# Mutations in a minibinder against a phage tail terminator protein

The target is a phage tail terminator protein from Bacillaceae.

Target sequence: MVSTIDVVRFLRTEFPDLNIYPIEYPLNSPINSNLVAISGNTEAKADVYPIVVQIKVRDDHPSKAEATSLRFRTLLEEKTNFMIGDVQVILIKSQNPLPLYMGKDFDGYYLYSNNFRFMINEGVRE

Starting binder sequence: SYLAKLAKIAPELLEEEMGEEDPDAIVRVERKVLPNGSVDYDVKITLTSGEKVFVIFLESGAVLVEYQMEFAIVEVDLN

This is the structural model for those sequences.
């Protein structure tokens, strides 16, 4: 099983300039923080199953939030056969053609949602 | 179905098979060795329409085929 923190660690390695956290914003987090959540489990077939990884982008300017969303898409869209932790990710496909604008949060910061289907293989060789 | 048929074609032959059905299709076959030692074949097919078909052959014998956000997982008997 791939964990939310393993996905966060992978993304931090690829984007050392970004503030990336699992699930919730930490206390005193920067305005330009990005959240990762995993949702949407279905039955496995041959140890292969899909998950949905949501990346929520927050920024104080809508063009910056959109640009960050597109950076995640550029990395992840159609990426094949790599490891996150001890889990193989077979293929990633964006579920949305473009980042989804979600409006502003309570503090007036711009939010975008980016949903990716990760095809996971937990059949292993050590 | 079409996805299941693709899964039964050996990765080395997919370029030839696609060339007969869509002669302008671009087929890329990559053999990957993962850090855990698994050897997989990634096949990326770009159709004349610009649409892409992904066929990933896992070392386990399972094959993932994806086209237009639909996917199929085909399990090959190892006997």
């Amino acid at each position: 099983m791939v964990s939310t923190i393993d996905v966060v660690r992978f993304l931090r390695t690829e984007f050392p300039d970004l503030n990336i956290y699992p699930i919730e914003y930490p206390l005193n987090s920067p305005i330009n923080s990005n959240l990762v959540a995993i949702s949407g489990n279905t039955e496995a077939k041959a140890d292969v199953y899909p998950i949905v990884v949501q990346i929520k982008v927050r920024d104080d300017h809508p063009s910056k939030a959109e640009a960050t969303s597109l950076r995640f898409r550029t990395l992840l869209e159609e990426k094949t056969n790599f490891m996150i932790g001890d889990v193989q990710v077979i293929l990633i496909k964006s579920q949305n053609p473009l980042p989804l604008y979600m409006g502003k949060d309570f503090d007036g910061y711009y939010l975008y949602s980016n949903n990716f289907r990760f095809m996971i293989n937990e059949g292993v060789r050590e | 179905s079409y996805l299941a048929k693709l899964a039964k074609i050996a990765p080395e032959l997919l370029e030839e098979e696609m060339g007969e059905e869509d002669p302008d299709a671009i087929v890329r076959v990559e053999r990957k060795v993962l850090p855990n030692g698994s050897v997989d074949y990634d096949v990326k097919i770009t159709l004349t329409s610009g649409e892409k078909v992904f066929v990933i052959f896992l070392e386990s014998g399972a094959v993932l085929v994806e086209y237009q956000m639909e996917f199929a997982i085909v399990e090959v008997d190892l006997n």

All structures and binding outcomes described here are computational predictions, not assay measurements.

## 1. L58V and E75H

Introducing L58V and E75H in the binder is expected to lower affinity for the target sharply. In the starting design, L58 on strand 3 rests against target I90, and E75 on strand 5 against target A46. The candidate cannot be placed reliably on the target. Valine may be too short to reach I90, but either mutation could be responsible.

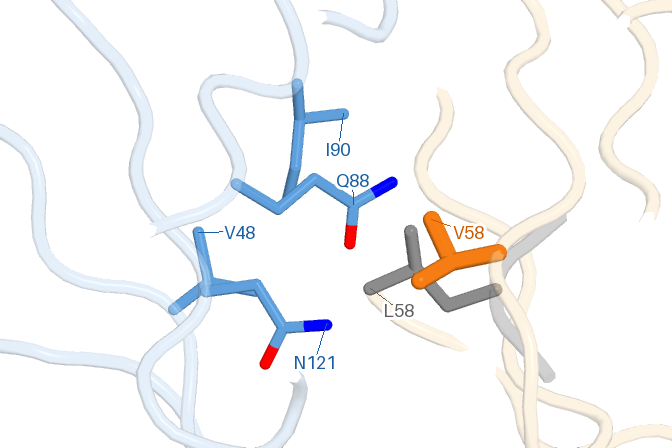
L58V near target V48, Q88, I90 and N121, with the old side chain gray, the new one orange and target residues blue. In every panel, a dashed line is a polar contact in that particular model; a bond that most other predictions lack is treated as absent in the text.

## 2. L34G and I73V

The candidate assessed here carries L34G and I73V, and its predicted binding is weaker than that of the running best, still the starting design. On strand 1, L34 lies against target N81 and Q88, whereas glycine only grazes N81. On strand 5, V73 keeps contact with target K45 and V48 and adds A46, but lacks the backbone hydrogen bond that I73 makes to K45. Both losses plausibly contribute.

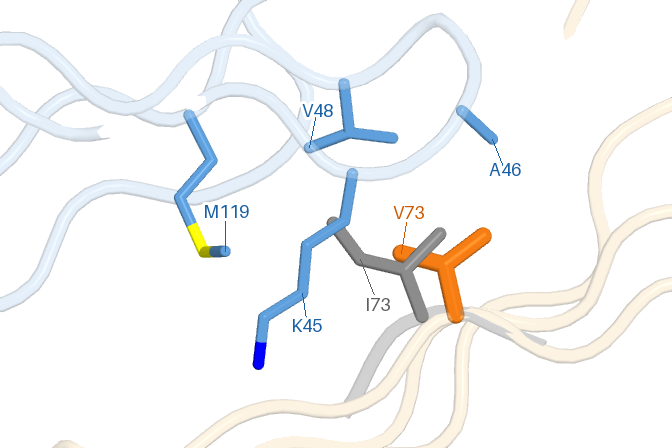
I73V beside target K45, A46, V48 and M119.

## 3. I56V and E66K

In this model, I56V with E66K appears to leave the binder much worse at binding the target. I56 on strand 3 contacts target T80 and I90, while E66 on strand 4 forms salt bridges with target K93 and R117. No reliable complex emerges. Lysine probably turns attraction to these basic residues into repulsion, and the shorter valine may also loosen packing.

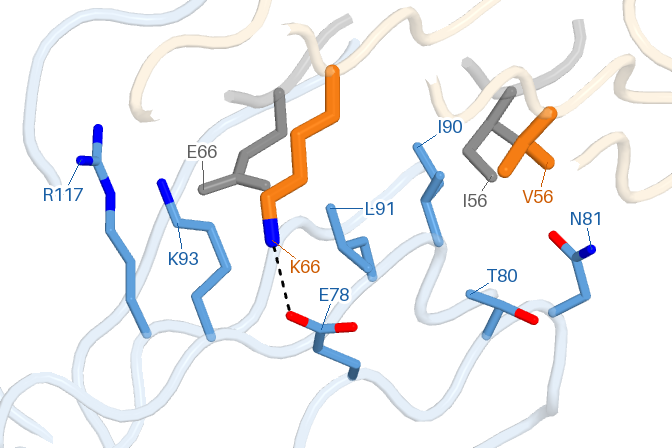
E66K and I56V with target T80, I90, L91, K93 and R117.

## 4. N36Q and M69Y

With N36Q and M69Y, the binder is predicted to underperform the running best. Both positions lie in loops. N36 brushes target M83, R125 and E126, while glutamine makes no lasting contact. Y69 retains methionine's contact with target K93 and its backbone hydrogen bond to R117, but loses Q95. A flexible side chain may follow this surface better than a rigid ring.

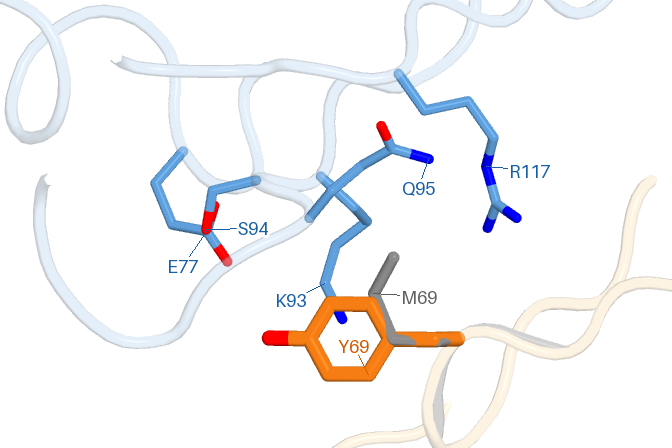
M69Y near target K93, S94, Q95 and R117.

## 5. N36Q and E66R

When N36Q and E66R are introduced, the modelled complex is far weaker. The candidate has no dependable placement. Loop residue N36 is marginal to the original interface, so the likelier cause is the arginine on strand 4, which replaces the acidic partner of target K93 and R117. This agrees with the E66K candidate, although neither isolates the charge reversal.

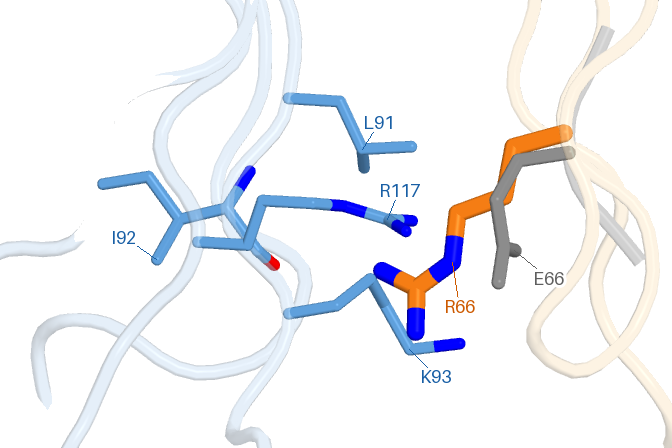
E66R, laid onto the earlier design's pose, near target L91, K93 and R117.

## 6. D40F and K44E

The D40F and K44E candidate is predicted to bind much less tightly than the running best. On strand 2, D40 contacts target N81 and hydrogen bonds to Q88, while K44 only skims target E78. The new binding arrangement is uncertain. Phenylalanine may be too bulky and nonpolar for the two target amides, and E44 may repel target E78.

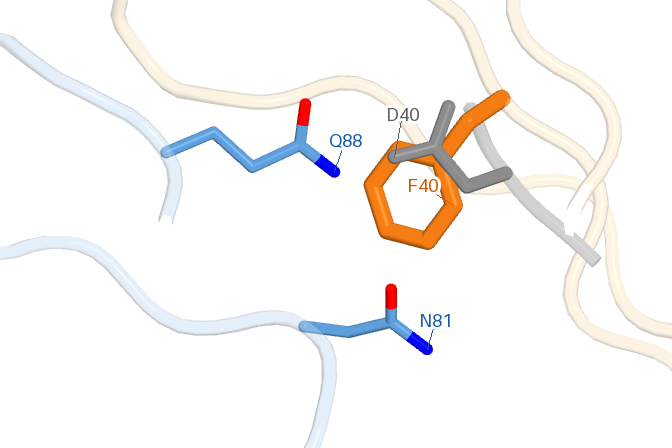
D40F beside target N81 and Q88.

## 7. K32M and L58F

K32M and L58F together are expected to lower affinity for the target. K32 on strand 1 hydrogen bonds to target T80, including its backbone; methionine keeps only the contact with target N81. On strand 3, F58 meets target I90 as leucine does, but binder L64 loses I90 and binder I56 loses target T80. The larger ring may disturb its neighbours' packing.

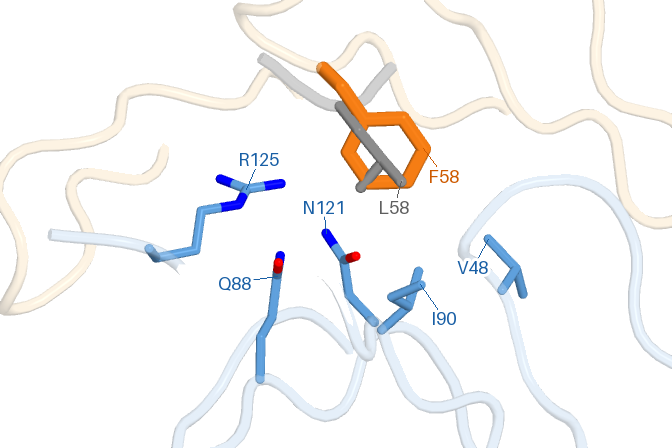
L58F among target V48, Q88, I90 and N121.

## 8. E20V and D40N

Here the candidate carries E20V and D40N, and its computed binding is stronger than that of the running best. Loop position 20 has no persistent target contact before or after. On strand 2, N40 hydrogen bonds to target N81, whereas aspartate bonds to Q88. A neutral amide that both donates and accepts hydrogen bonds may suit this patch, though an indirect effect of E20V cannot be excluded.

Binder K32 loses its hydrogen bonds to target T80, suggesting that they are dispensable. Both mutations are carried forward in the new running best.

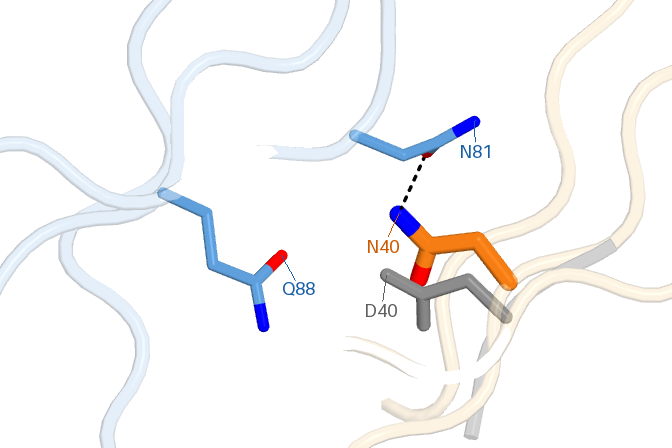
D40N beside target N81 and Q88.

## 9. L64M and F71Q

In this model, L64M with F71Q appears to make the binder worse at binding the target. M64 on strand 4 preserves leucine's contacts with target I90, L91 and M119. On strand 5, F71 lies against target P50, R117 and M119; glutamine keeps M119 and hydrogen bonds to R117, but leaves P50. The new bond may not repay the loss of aromatic packing.

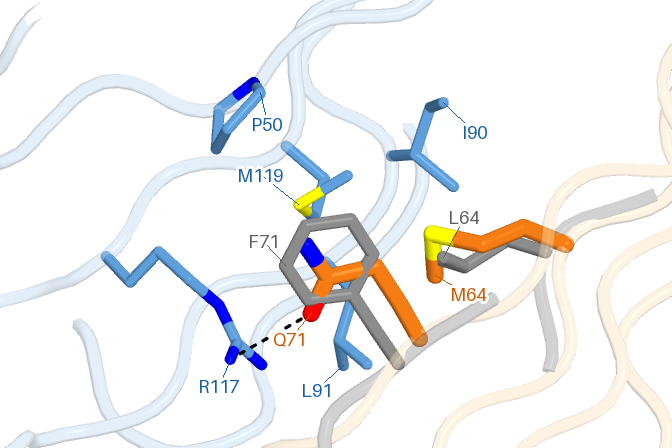
L64M and F71Q with target P50, I90, L91, R117 and M119.

## 10. D42L and L64D

With D42L and L64D, predicted binding falls far below that of the running best. D42 on strand 2 hydrogen bonds to target T80 and N81, and L64 on strand 4 covers the hydrophobic target residues I90, L91 and M119. No trustworthy complex is obtained. Both mutations seem mismatched: a leucine side chain cannot hydrogen bond, and aspartate is costly to bury against nonpolar groups.

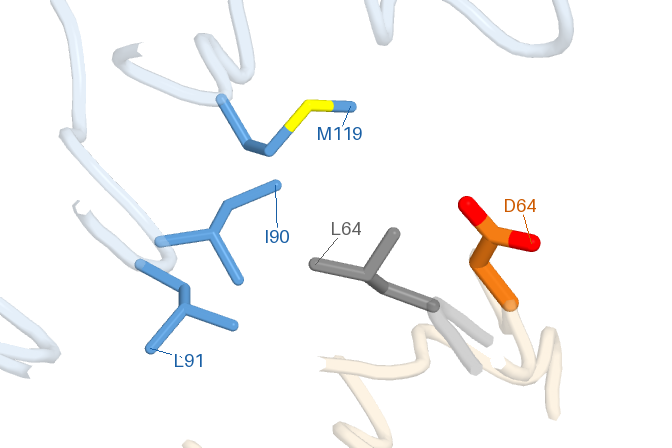
L64D, laid onto the earlier design's pose, near target I90, L91 and M119.

## 11. S38V and F54R

When S38V and F54R are introduced, the complex is predicted to be much weaker. On strand 2, V38 settles against target R125, which serine only brushes. On strand 3, F54 lies across target E78 and L91; arginine keeps L91 and forms a salt bridge with E78. However, binder K52 loses its own bridge to E78, and binder E66 its bridge to target R117. The new charge may displace an existing pairing more than it adds one.

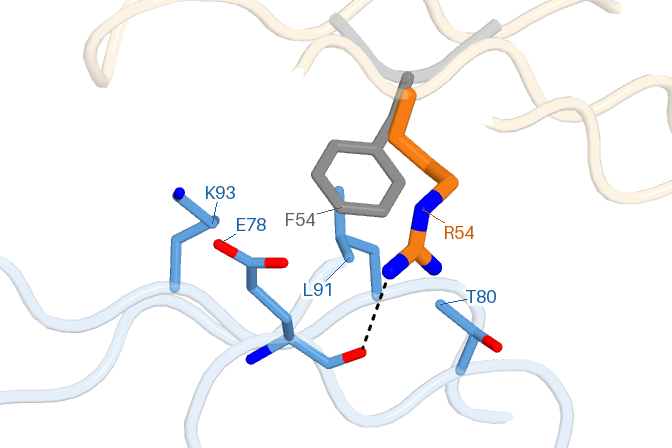
F54R near target E78, T80, L91 and K93.

## 12. K52R and L58F

The K52R and L58F candidate should, by prediction, bind far less tightly than the running best. Both positions are on strand 3. R52 preserves the salt bridge with target E78, while F58 keeps target I90 but loses N121. Binder L64 also separates from target I90 and L91. Since L64 loses I90 in both L58F candidates, crowding by the ring is a reasonable inference.

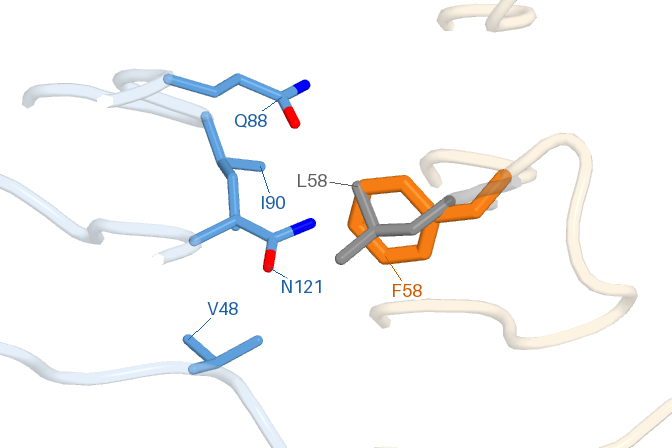
L58F near target V48, Q88, I90 and N121.

## 13. L64M and I73D

L64M and I73D in the binder are expected to reduce affinity greatly. In the running best, I73 on strand 5 lies against target K45 and V48, with a backbone hydrogen bond to K45. The candidate's position on the target is unresolved. Because L64M on strand 4 retains its contacts in candidate 9, suspicion falls on the aspartate, which would suit target V48 poorly despite the nearby lysine.

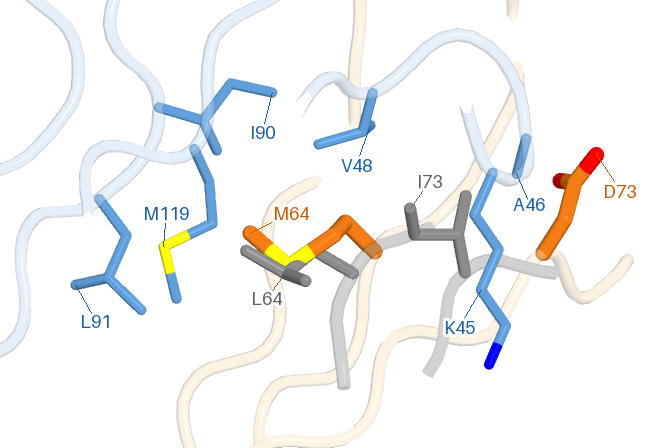
L64M and I73D with target K45, V48, I90, L91 and M119.

## 14. F54I and A62G

The next candidate combines F54I and A62G, and its predicted binding is far weaker than that of the running best. F54 on strand 3 contacts target E78 and L91, while A62 on strand 4 just reaches target A46. With no reliable complex, new contacts cannot explain the result. Both mutations remove nonpolar surface, and glycine may also destabilize the strand.

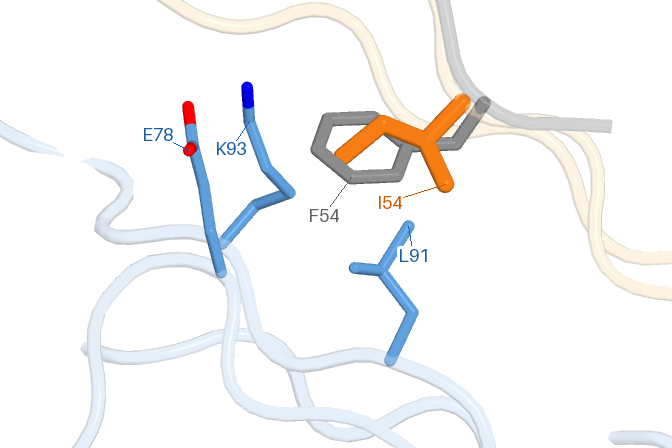
F54I, laid onto the earlier design's pose, near target E78, L91 and K93.

## 15. A62V and F71Y

In this model, A62V with F71Y appears to leave the binder better at binding the target. On strand 4, valine turns alanine's glancing contact with target A46 into steady packing, and its branched shape generally suits a strand. On strand 5, Y71 keeps a ring against target P50 and M119 but gives up R117. Binder D42 and I56 also gain packing against target T80.

The closer fit at A46 is a plausible explanation, though the mutations are not tested separately. Both join E20V and D40N in the running best.

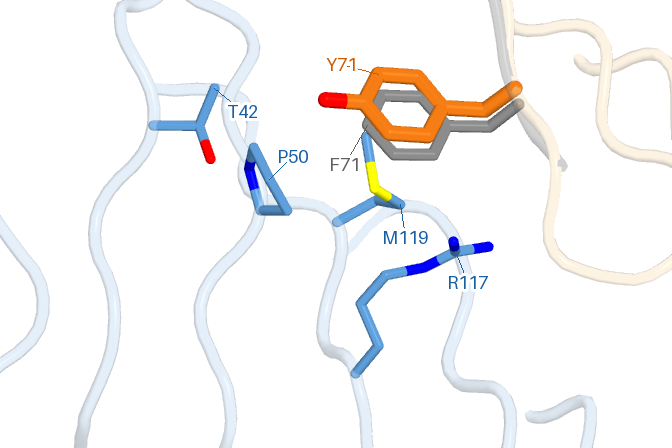
F71Y among target T42, P50, R117 and M119.

## 16. D42E and I56P

With D42E and I56P, the binder is predicted to underperform the running best by a wide margin. On strand 2, the longer E42 keeps a hydrogen bond to target T80 but loses the one to N81. On strand 3, I56 spans target T80, I90 and L91, whereas proline reaches only I90. Proline may also distort the sheet, which would fit the separation of binder E66 and M69 from target K93.

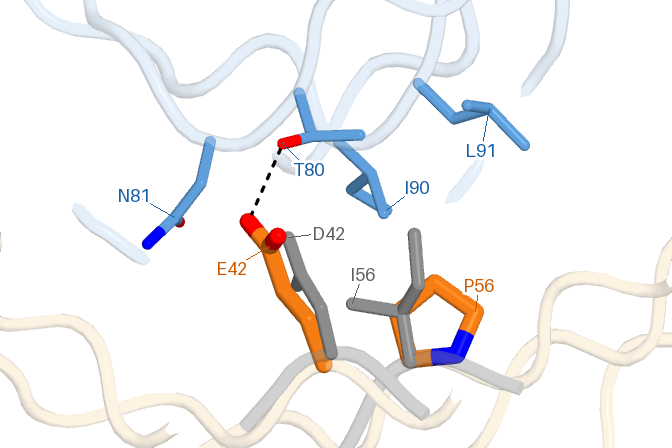
I56P and D42E with target T80, N81, I90 and L91.

## 17. L58K and Y71H

When L58K and Y71H are introduced, the computed complex is far weaker. K58 on strand 3 hydrogen bonds to target Q88 and N121 but abandons leucine's contact with I90. H71 on strand 5 retains target P50 and M119 and adds a hydrogen bond to R117. Binder D42 and I56 lose packing against target T80. The added polar bonds apparently do not compensate for the lost packing.

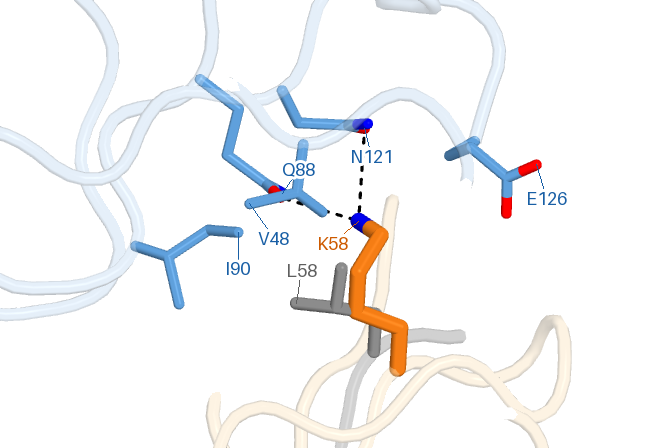
L58K near target V48, Q88, I90 and N121.

## 18. F54I and V62L

The F54I and V62L candidate is expected to bind less tightly than the running best. I54 on strand 3 keeps target L91 but loses E78, and the salt bridge from binder K52 to E78 disappears. On strand 4, L62 contacts target K45 and V48 in place of A46. The ring at position 54 may help hold target E78 in place, and leucine may overshoot the space that valine fills.

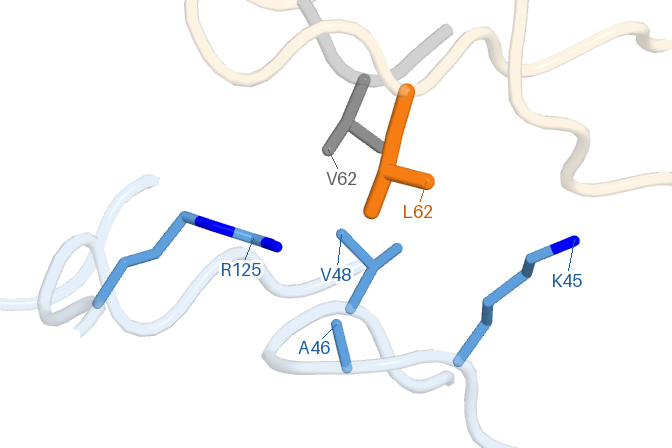
V62L beside target K45, A46, V48 and R125.

## 19. N40Q and E75K

N40Q and E75K in the binder are expected to lower affinity for the target. On strand 2, Q40 exchanges asparagine's hydrogen bond to target N81 for bonds to Q88 and the I90 backbone, while binder D42 also loses its bond to N81. On strand 5, K75 loses glutamate's faint contact with target A46. The longer amide may disrupt the network around N81, though the charge reversal could also contribute.

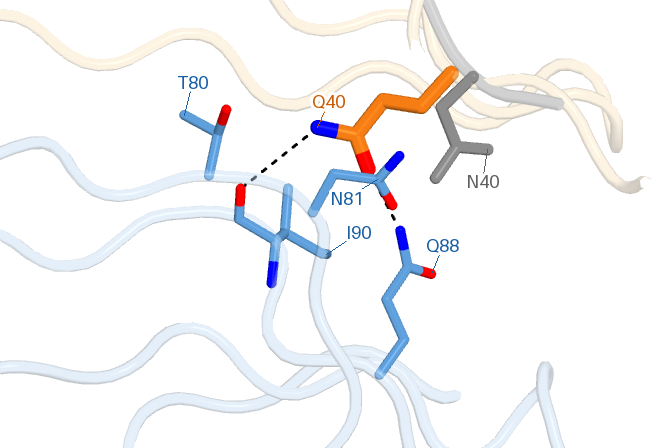
N40Q near target T80, N81, Q88 and I90.

## The resulting design

The best design overall is candidate 15, which carries E20V, D40N, A62V and F71Y. It is predicted to bind far better than the starting design, and its interface is modelled with confidence.

Final binder sequence: SYLAKLAKIAPELLEEEMGVEDPDAIVRVERKVLPNGSVNYDVKITLTSGEKVFVIFLESGVVLVEYQMEYAIVEVDLN

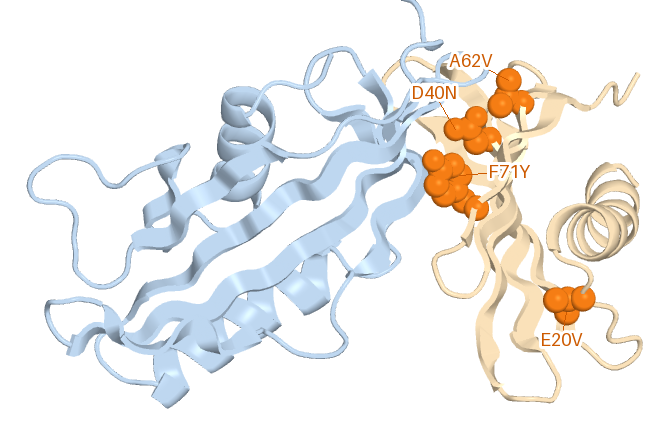
The whole final complex, with the target pale blue, the binder pale orange and side chains that differ from the start as orange spheres.

## What the target wants from a binder

Because mutations are always paired, preferences at single positions remain inferences. The predictions favor a hydrophobic centre in which binder I56, L58 and L64 together cover target I90, L91 and M119. Leucine appears best at position 58, where candidates with smaller, larger or charged replacements all fare worse. Around this centre, they favor phenylalanine at 54 against target E78 and L91, valine at 62 against A46, a large aromatic ring at 71 against P50 and M119, and isoleucine at 73 against K45 and V48. Binder L34 and M69 extend the packing toward target N81 and K93, respectively.

Among polar contacts, the predictions favor the short side chains of binder N40 and D42 at target T80 and N81, lysine at 52 opposite target E78, and glutamate at 66 opposite target K93 and R117. They disfavor a positive charge at binder position 66, charged residues at 54, 58, 64 or 73, and glycine or proline in the contacting strands. They also argue against gaining a hydrogen bond or salt bridge at the expense of existing hydrophobic packing.